# Mutating a minibinder against ribosomal protein uS9

The target is small ribosomal subunit protein uS9 from the Parcubacteria group: MKSQPKGKYFEAVGRRKTAIARVRYYPGAEKLVGKNGIKINGRDYENYFPSLRYRNSILAPLRTLKVDEGYIEVRVQGGGIMAQSEAILMGIARAMVKFSEGYKKVLRASGHLTRDSRMVERKKYGLRKARRAHQWKKR

The starting design is a 65-residue minibinder: GELEIYLAENIEAYGEYERKLAHQKRMLAASLGEDAEAYRIAVQATEDILQEMRIQMEGLRRKIQ

The predicted pose of the binder on its target:
Amino acid sequence: MKSQPKGKYFEAVGRRKTAIARVRYYPGAEKLVGKNGIKINGRDYENYFPSLRYRNSILAPLRTLKVDEGYIEVRVQGGGIMAQSEAILMGIARAMVKFSEGYKKVLRASGHLTRDSRMVERKKYGLRKARRAHQWKKR
Amino acid sequence: GELEIYLAENIEAYGEYERKLAHQKRMLAASLGEDAEAYRIAVQATEDILQEMRIQMEGLRRKIQ
Repeated sequence: MKSQPKGKYFEAVGRRKTAIARVRYYPGAEKLVGKNGIKINGRDYENYFPSLRYRNSILAPLRTLKVDEGYIEVRVQGGGIMAQSEAILMGIARAMVKFSEGYKKVLRASGHLTRDSRMVERKKYGLRKARRAHQWKKR
Repeated sequence: GELEIYLAENIEAYGEYERKLAHQKRMLAASLGEDAEAYRIAVQATEDILQEMRIQMEGLRRKIQ
């Protein structure tokens, strides 16, 4: 019978294409790297991702922060295997920021929060100008 | 086989991290204060990840041969 993690957690969502990953980081003394430290849809991450490429991807934020304790649970859906690994990477990075705001600058510099920085291009003035022009004629 | 596929995938990912390292080094050179410190840490972390990937690729090559 699989034991479930108990206690508080820090939850975030990562997205890539149509992939959506809900990540919960449970702080604690358990070893994070290795079997049973990261579960994806109820499976060990090494079982879920047989390829080292995707394993390295989801571990990258933790390696960057040198975090090796705690427990991570992931529920992922949608997209292909690569998109899911990228969504999980972002979800882990964002959950770690919720655990400690001090991780934010390093994770951003490392590119693990890259999808957030692309929001600047989506915030170009097109929508604001369209709304302002539309609302101008209130009479 | 599977091992050759995993090796090829890891080699491709290694190139992605090399480009990331180059970018981080440029940003470090253009940054001041806490931003520079963040990029310094990112550079070191990416170099460590690249080293781990080199070890993984060597292990895969031995298993294939």

Two binder helices cover a mostly helical site. Helix 1 meets target Pro50, Ser51 and Arg53 and reaches the backbone of target Ser110. Helix 2 runs from target Lys105, Val106, Ala109 and Ser110, past Thr64 and Ala60, to Asn56 and Leu52.

All structures and binding outcomes here are computer predictions, not measurements. Each trial makes one binder mutation in the current lead, the best design up to that point.

## Trial 1: A42L

Is the A42L variant predicted to gain or lose affinity?

Prediction: It loses a great deal. Binder Ala42, on helix 2, rests against target Ala109 and Ser110. With leucine the binder has no reliable placement, which suggests there is little room here for more than a methyl group.

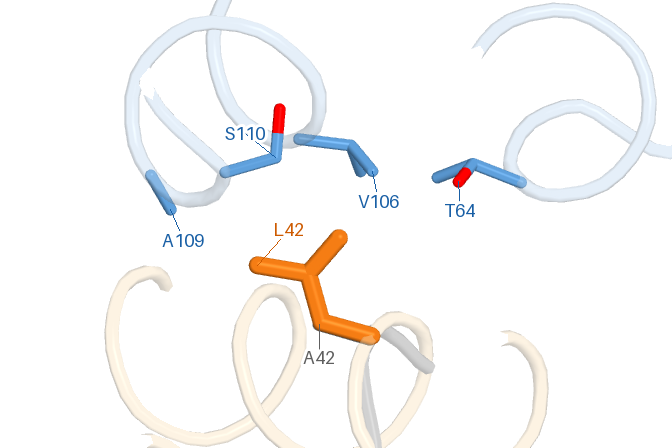
A42L near target Ala109 and Ser110, with the earlier binder overlaid; old side chain gray, new one orange, target residues blue. Only one of the repeated predictions is pictured each time, with dashes for its possible hydrogen bonds; the text goes by what most predictions agree on, which may be fewer bonds.

## Trial 2: Y17L

Should Y17L go into affinity maturation?

Prediction: It is optional, as modelled binding seems unaffected. Binder Tyr17 only grazes target Asn56, Ser57 and Ala60, and leucine makes no lasting contact. The ring appears to add little, and the starting design remains the current lead.

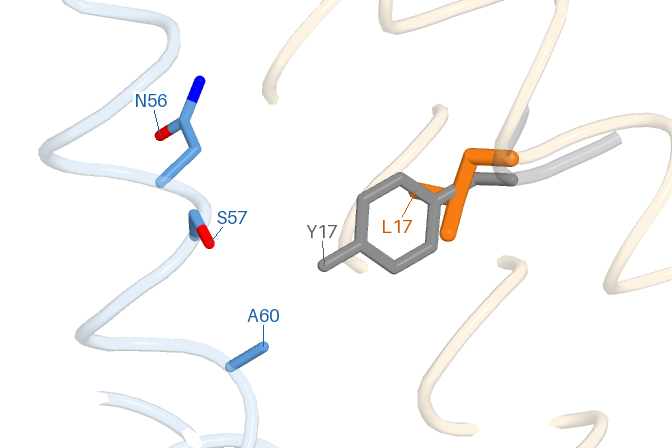
Y17L with target Asn56, Ser57 and Ala60.

## Trial 3: K20Y

Would K20Y make the binder better?

Prediction: Probably not; it looks worse. Binder Lys20 hydrogen-bonds to the backbone of target Ser110. Tyrosine bonds to the backbone of target Gly111 instead and lies against Ser110, Gly111, Ser117 and Arg118, while binder Asp48 gains a salt bridge to target Lys66. These added contacts apparently do not replace what the slender, charged lysine provides.

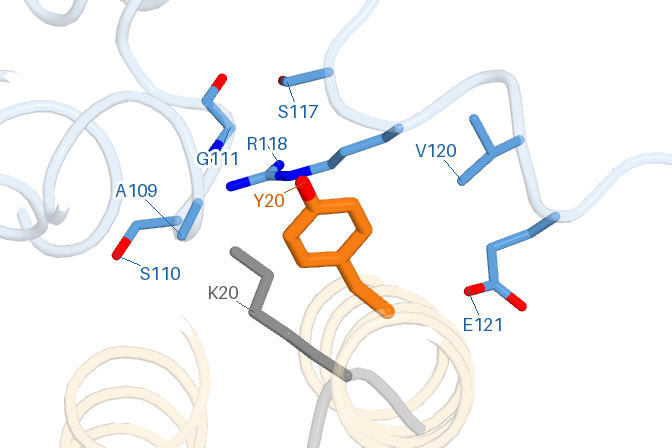
K20Y with target Ser110, Gly111, Ser117 and Arg118.

## Trial 4: N10E

Is predicted binding lost with N10E?

Prediction: No, it is gained. Binder Asn10, on helix 1, only brushes target Leu52 and Asn56. Glutamate hydrogen-bonds to that Asn56, probably because its extra carbon gives it the reach. N10E is carried forward in the current lead.

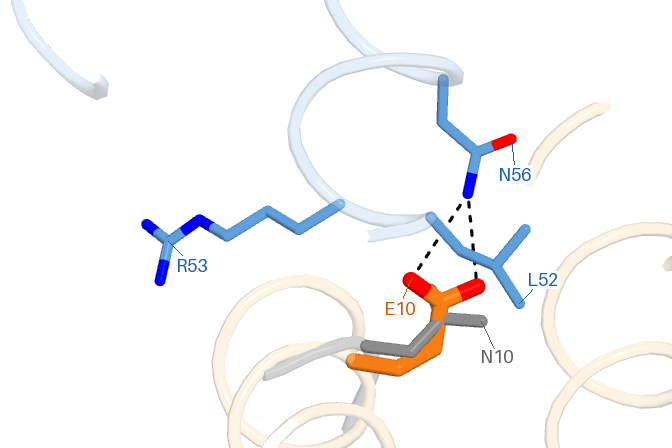
N10E with target Leu52, Arg53 and Asn56.

## Trial 5: K20Y

With Glu10 in the binder, is K20Y expected to raise or lower affinity?

Prediction: It lowers it sharply. The bond from binder Lys20 to the backbone of target Ser110 is gone, and this time no dependable binding arrangement emerges. Both backgrounds favor lysine, which stays.

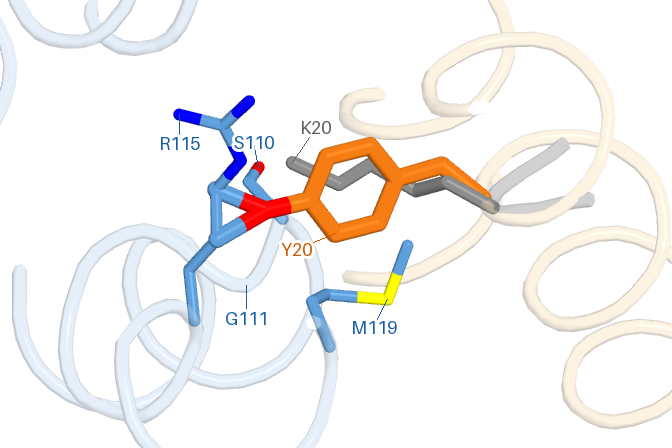
K20Y near target Ser110 and Gly111, with the earlier binder overlaid.

## Trial 6: M53L

Does M53L belong in an affinity-maturation round?

Prediction: No; it seems to undermine modelled binding. Either side chain only skims target Asn56, but with leucine, binder Tyr6 loses touch with target Pro50 and binder Leu60 with target Leu52. A branched side chain may shift how the helices sit.

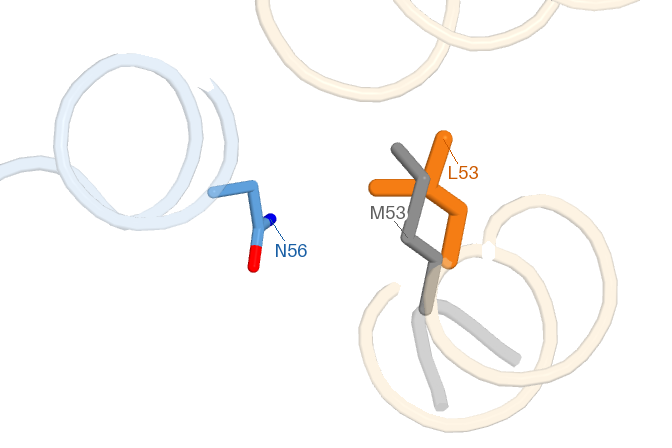
M53L beside target Asn56.

## Trial 7: Y6L

Would Y6L improve the binder?

Prediction: Probably not; it looks far worse. Binder Tyr6 lies against target Pro50 and Ser51. Leucine reaches only the serine, and binder Glu9 stops packing against target Arg53. Aromatic rings stack well on proline, so this one may anchor helix 1.

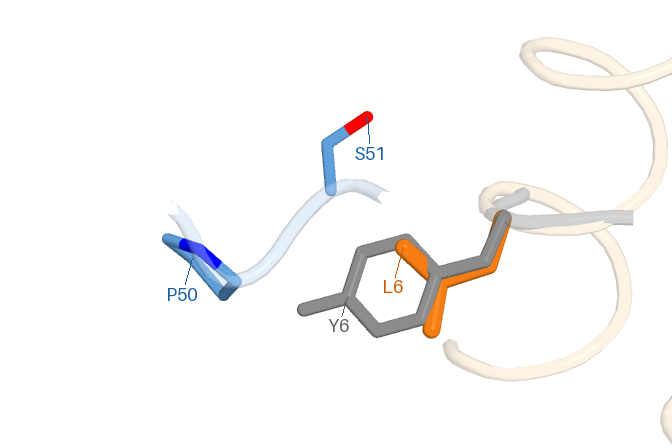
Y6L with target Pro50 and Ser51.

## Trial 8: I49M

Does I49M cost the design any computed binding?

Prediction: No, binding improves. Binder Ile49, on helix 2, contacts target Ala60, whereas methionine spans target Asn56, Ala60 and Arg63. Its longer, flexible chain probably follows the target helix more closely. Binder His23 also picks up a contact with target Val120. The current lead becomes N10E/I49M.

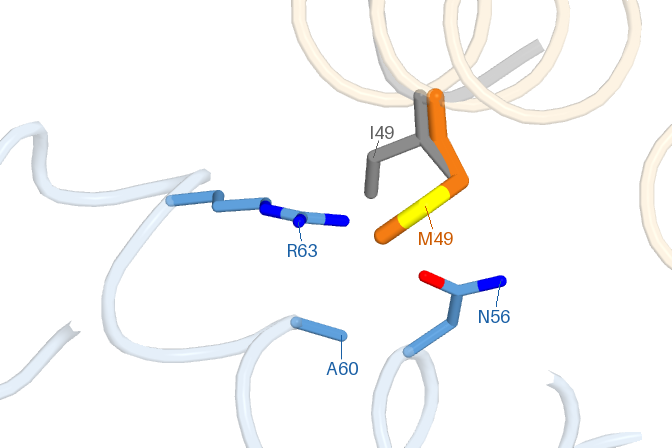
I49M with target Asn56, Ala60 and Arg63.

## Trial 9: A38E

Does the A38E variant gain or lose predicted affinity?

Prediction: It loses heavily. Binder Ala38 nestles against target Lys105 and Val106. Glutamate could in principle pair with that lysine, yet the variant cannot be placed with confidence. A larger, charged group probably does not fit so close to the target.

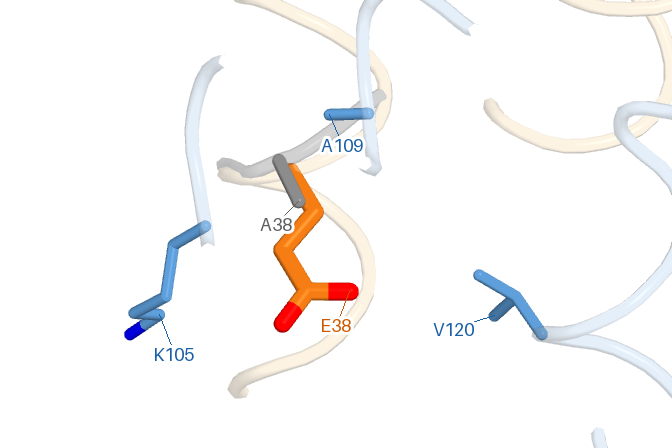
A38E near target Lys105 and Ala109, with the earlier binder overlaid.

## Trial 10: E10Y

Should E10Y be taken into affinity maturation?

Prediction: No; modelled binding seems to suffer badly. Tyrosine trades the hydrogen bond to target Asn56 for packing against target Leu52 and Arg53. Meanwhile binder Tyr6 leaves target Pro50 and Ser51, and binder His23 leaves target Val120. The new ring may dislodge Tyr6, one helical turn away.

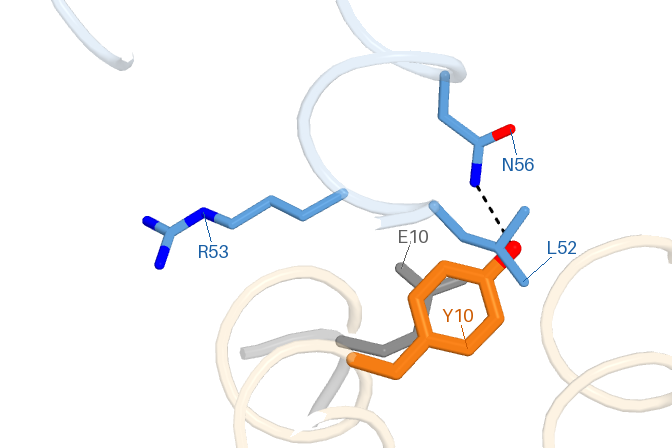
E10Y with target Leu52, Arg53 and Asn56.

## Trial 11: E16I

Would E16I give a better binder?

Prediction: Probably not; it looks unchanged. Binder Glu16 forms a salt bridge with target Arg53, which isoleucine hardly reaches, and binder His23 parts from target Val120. The bridge may be dispensable because binder Glu12 pairs with the same arginine. The current lead keeps Glu16.

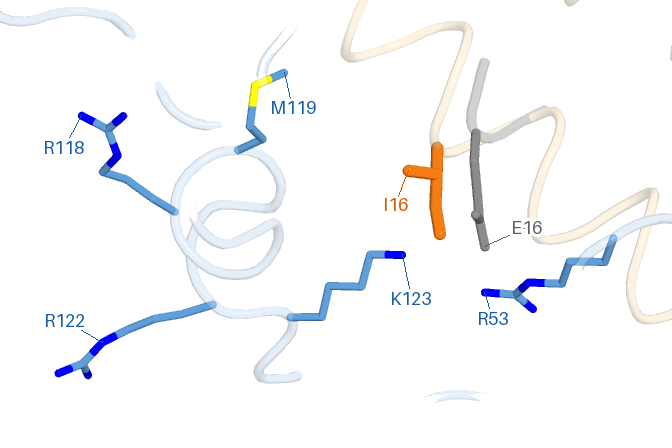
E16I with target Arg53 and Arg118.

## Trial 12: Y6E

Is modelled binding lost with Y6E?

Prediction: Yes, it declines. Glutamate gives up the ring's contacts with target Pro50 and Ser51, instead touching target Leu52 and hydrogen-bonding to its backbone. Packing also lapses between binder Glu9 and target Arg53, and between binder His23 and target Val120. As with Y6L, the ring against proline seems hard to replace.

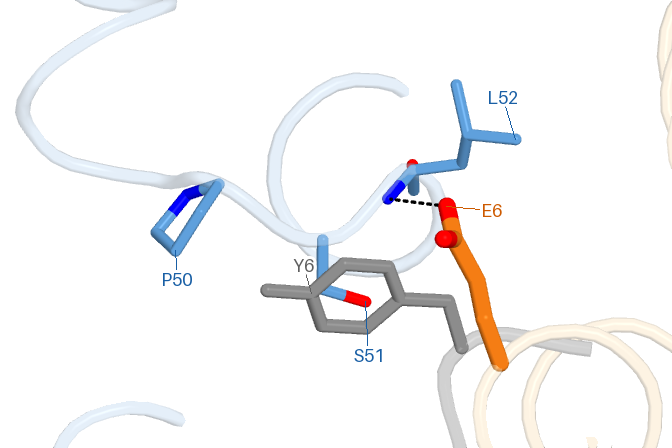
Y6E with target Pro50, Ser51 and Leu52.

## Trial 13: Q24L

Does computed affinity rise or fall with Q24L?

Prediction: Neither; it stays about level. Binder Gln24 lightly touches target Ala109 and Ser110, and leucine brushes only the alanine. Binder Ala42 loses its contact with target Ala109 at no evident cost. Position 24 looks peripheral, and the mutation is not kept.

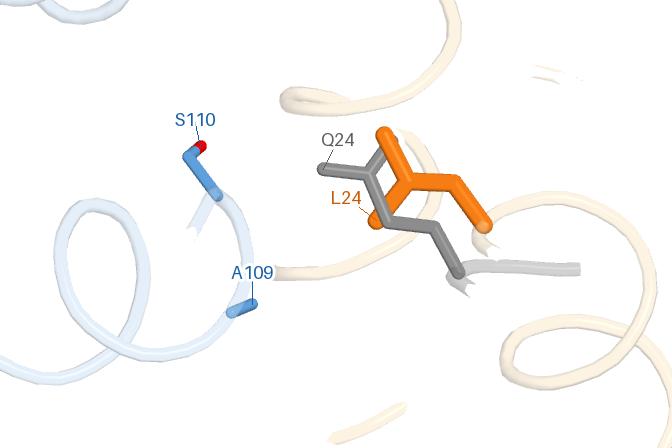
Q24L with target Ala109 and Ser110.

## Trial 14: A42Q

Is A42Q a candidate for affinity maturation?

Prediction: No; it seems to weaken modelled binding severely. Where binder Ala42 fits against target Ala109 and Ser110, glutamine leaves no trustworthy model of the complex. A polar side chain fares as poorly as leucine, which points to size as the problem.

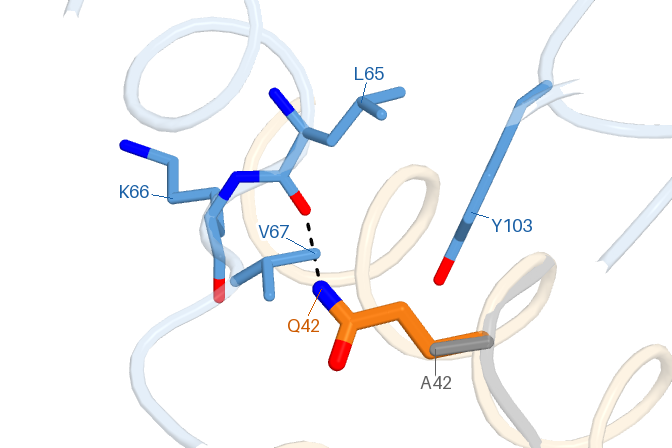
A42Q near target Leu65, Lys66, Val67 and Tyr103, with the earlier binder overlaid.

## Trial 15: Y39N

Would the binder be better with Y39N?

Prediction: Probably not; it looks much the same. Binder Tyr39 leans on target Ala109, which asparagine scarcely meets, and binder His23 slips from target Val120. This ring apparently carries little of the interface. The current lead is unchanged.

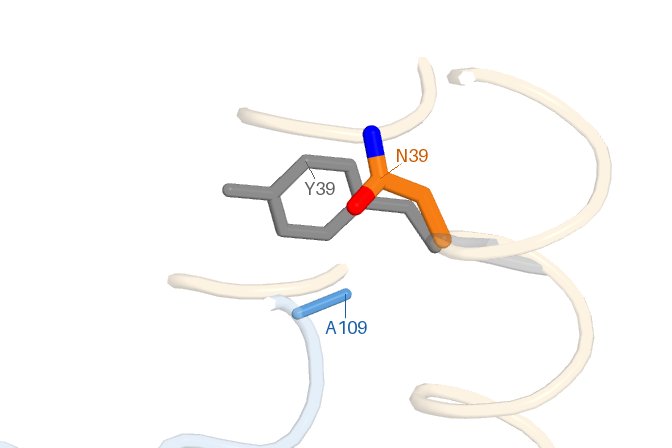
Y39N beside target Ala109.

## Trial 16: E16Y

Is any predicted binding lost with E16Y?

Prediction: Yes, binding weakens. The salt bridge to target Arg53 gives way to packing against target Arg118, and binder His23 loses target Val120. E16I sheds the same contacts harmlessly, so the likelier cause is the bulky ring or where it settles.

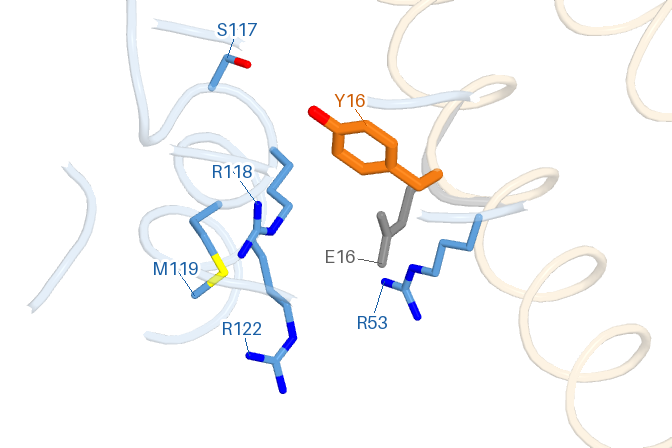
E16Y with target Arg53 and Arg118.

## Trial 17: R19M

Is the R19M variant expected to gain or lose affinity?

Prediction: Neither; affinity is essentially unchanged. Binder position 19 has no persistent contact with the target as arginine or methionine, which probably explains its tolerance. Binder His23 again lets go of target Val120. The current lead retains Arg19.

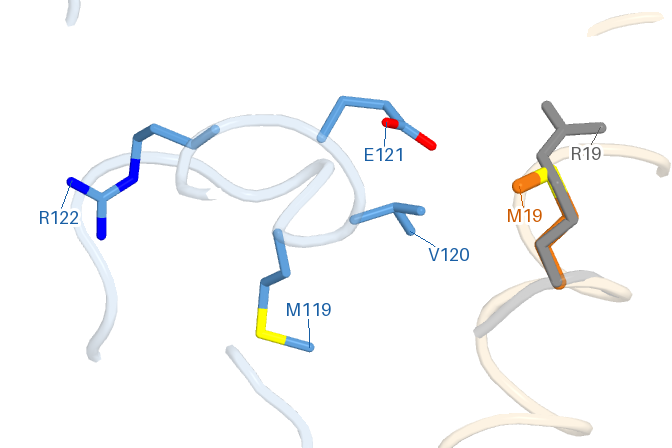
R19M with target Met119, Val120, Glu121 and Arg122.

## Trial 18: A42Y

Should affinity maturation include A42Y?

Prediction: No; it seems deeply damaging to modelled binding. The close fit of binder Ala42 against target Ala109 and Ser110 is replaced by an uncertain placement of the whole binder. Like leucine and glutamine, tyrosine is probably too large.

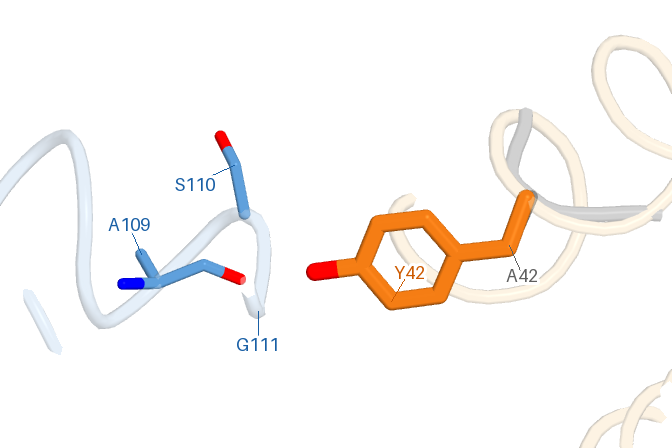
A42Y near target Ala109, Ser110 and Gly111, with the earlier binder overlaid.

## Trial 19: E10L

Would E10L make the binder better?

Prediction: Probably, yes. Leucine gives up the hydrogen bond to target Asn56 and settles against target Leu52. The design improves even though binder His23 loses target Val120 and binder Leu60 loses target Leu52. A medium-sized hydrophobic side chain seems to suit this spot, and unlike tyrosine it leaves the contacts of binder Tyr6 intact. E10L enters the current lead.

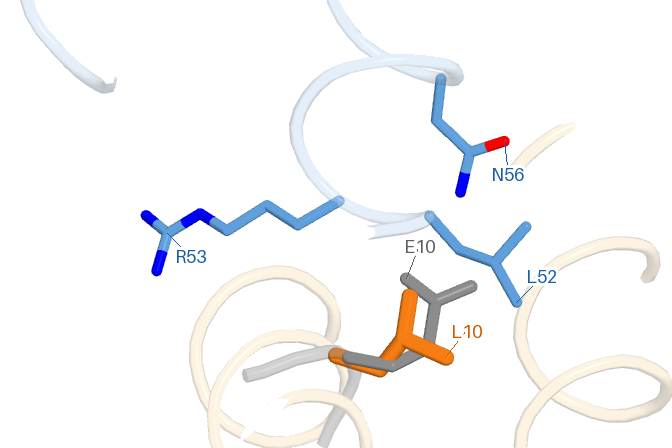
E10L with target Leu52, Arg53 and Asn56.

## The resulting design

The best design overall is N10L/I49M, predicted to bind far better than the start: GELEIYLAELIEAYGEYERKLAHQKRMLAASLGEDAEAYRIAVQATEDMLQEMRIQMEGLRRKIQ

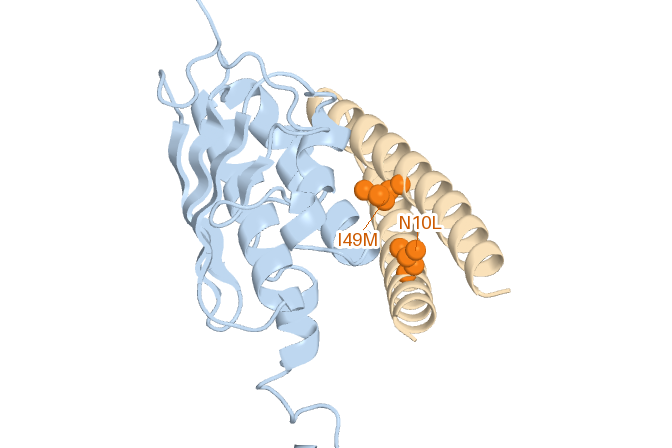
The final complex, with the target pale blue, the binder pale orange, and binder Leu10 and Met49 as orange spheres.

## What this target wants from a binder

On binder helix 1, the predictions favor an aromatic Tyr6 against target Pro50 and Ser51, and Lys20 bonded to the backbone of target Ser110. At position 10 they prefer leucine against target Leu52, with glutamate bonded to target Asn56 next best.

On binder helix 2, they favor alanine at positions 38 and 42, close against target Lys105, Val106, Ala109 and Ser110. Flexible methionine is preferred to isoleucine at 49, beside target Asn56 and Ala60, and to leucine at 53, although direct contact there is slight.

Binder positions 17, 19, 24 and 39 each tolerate the one mutation tried, and position 16 can spare its salt bridge. The predictions argue against enlarging Ala42, placing glutamate at 38, removing the Tyr6 ring, or putting tyrosine at 10, 16 or 20, even where it makes new contacts.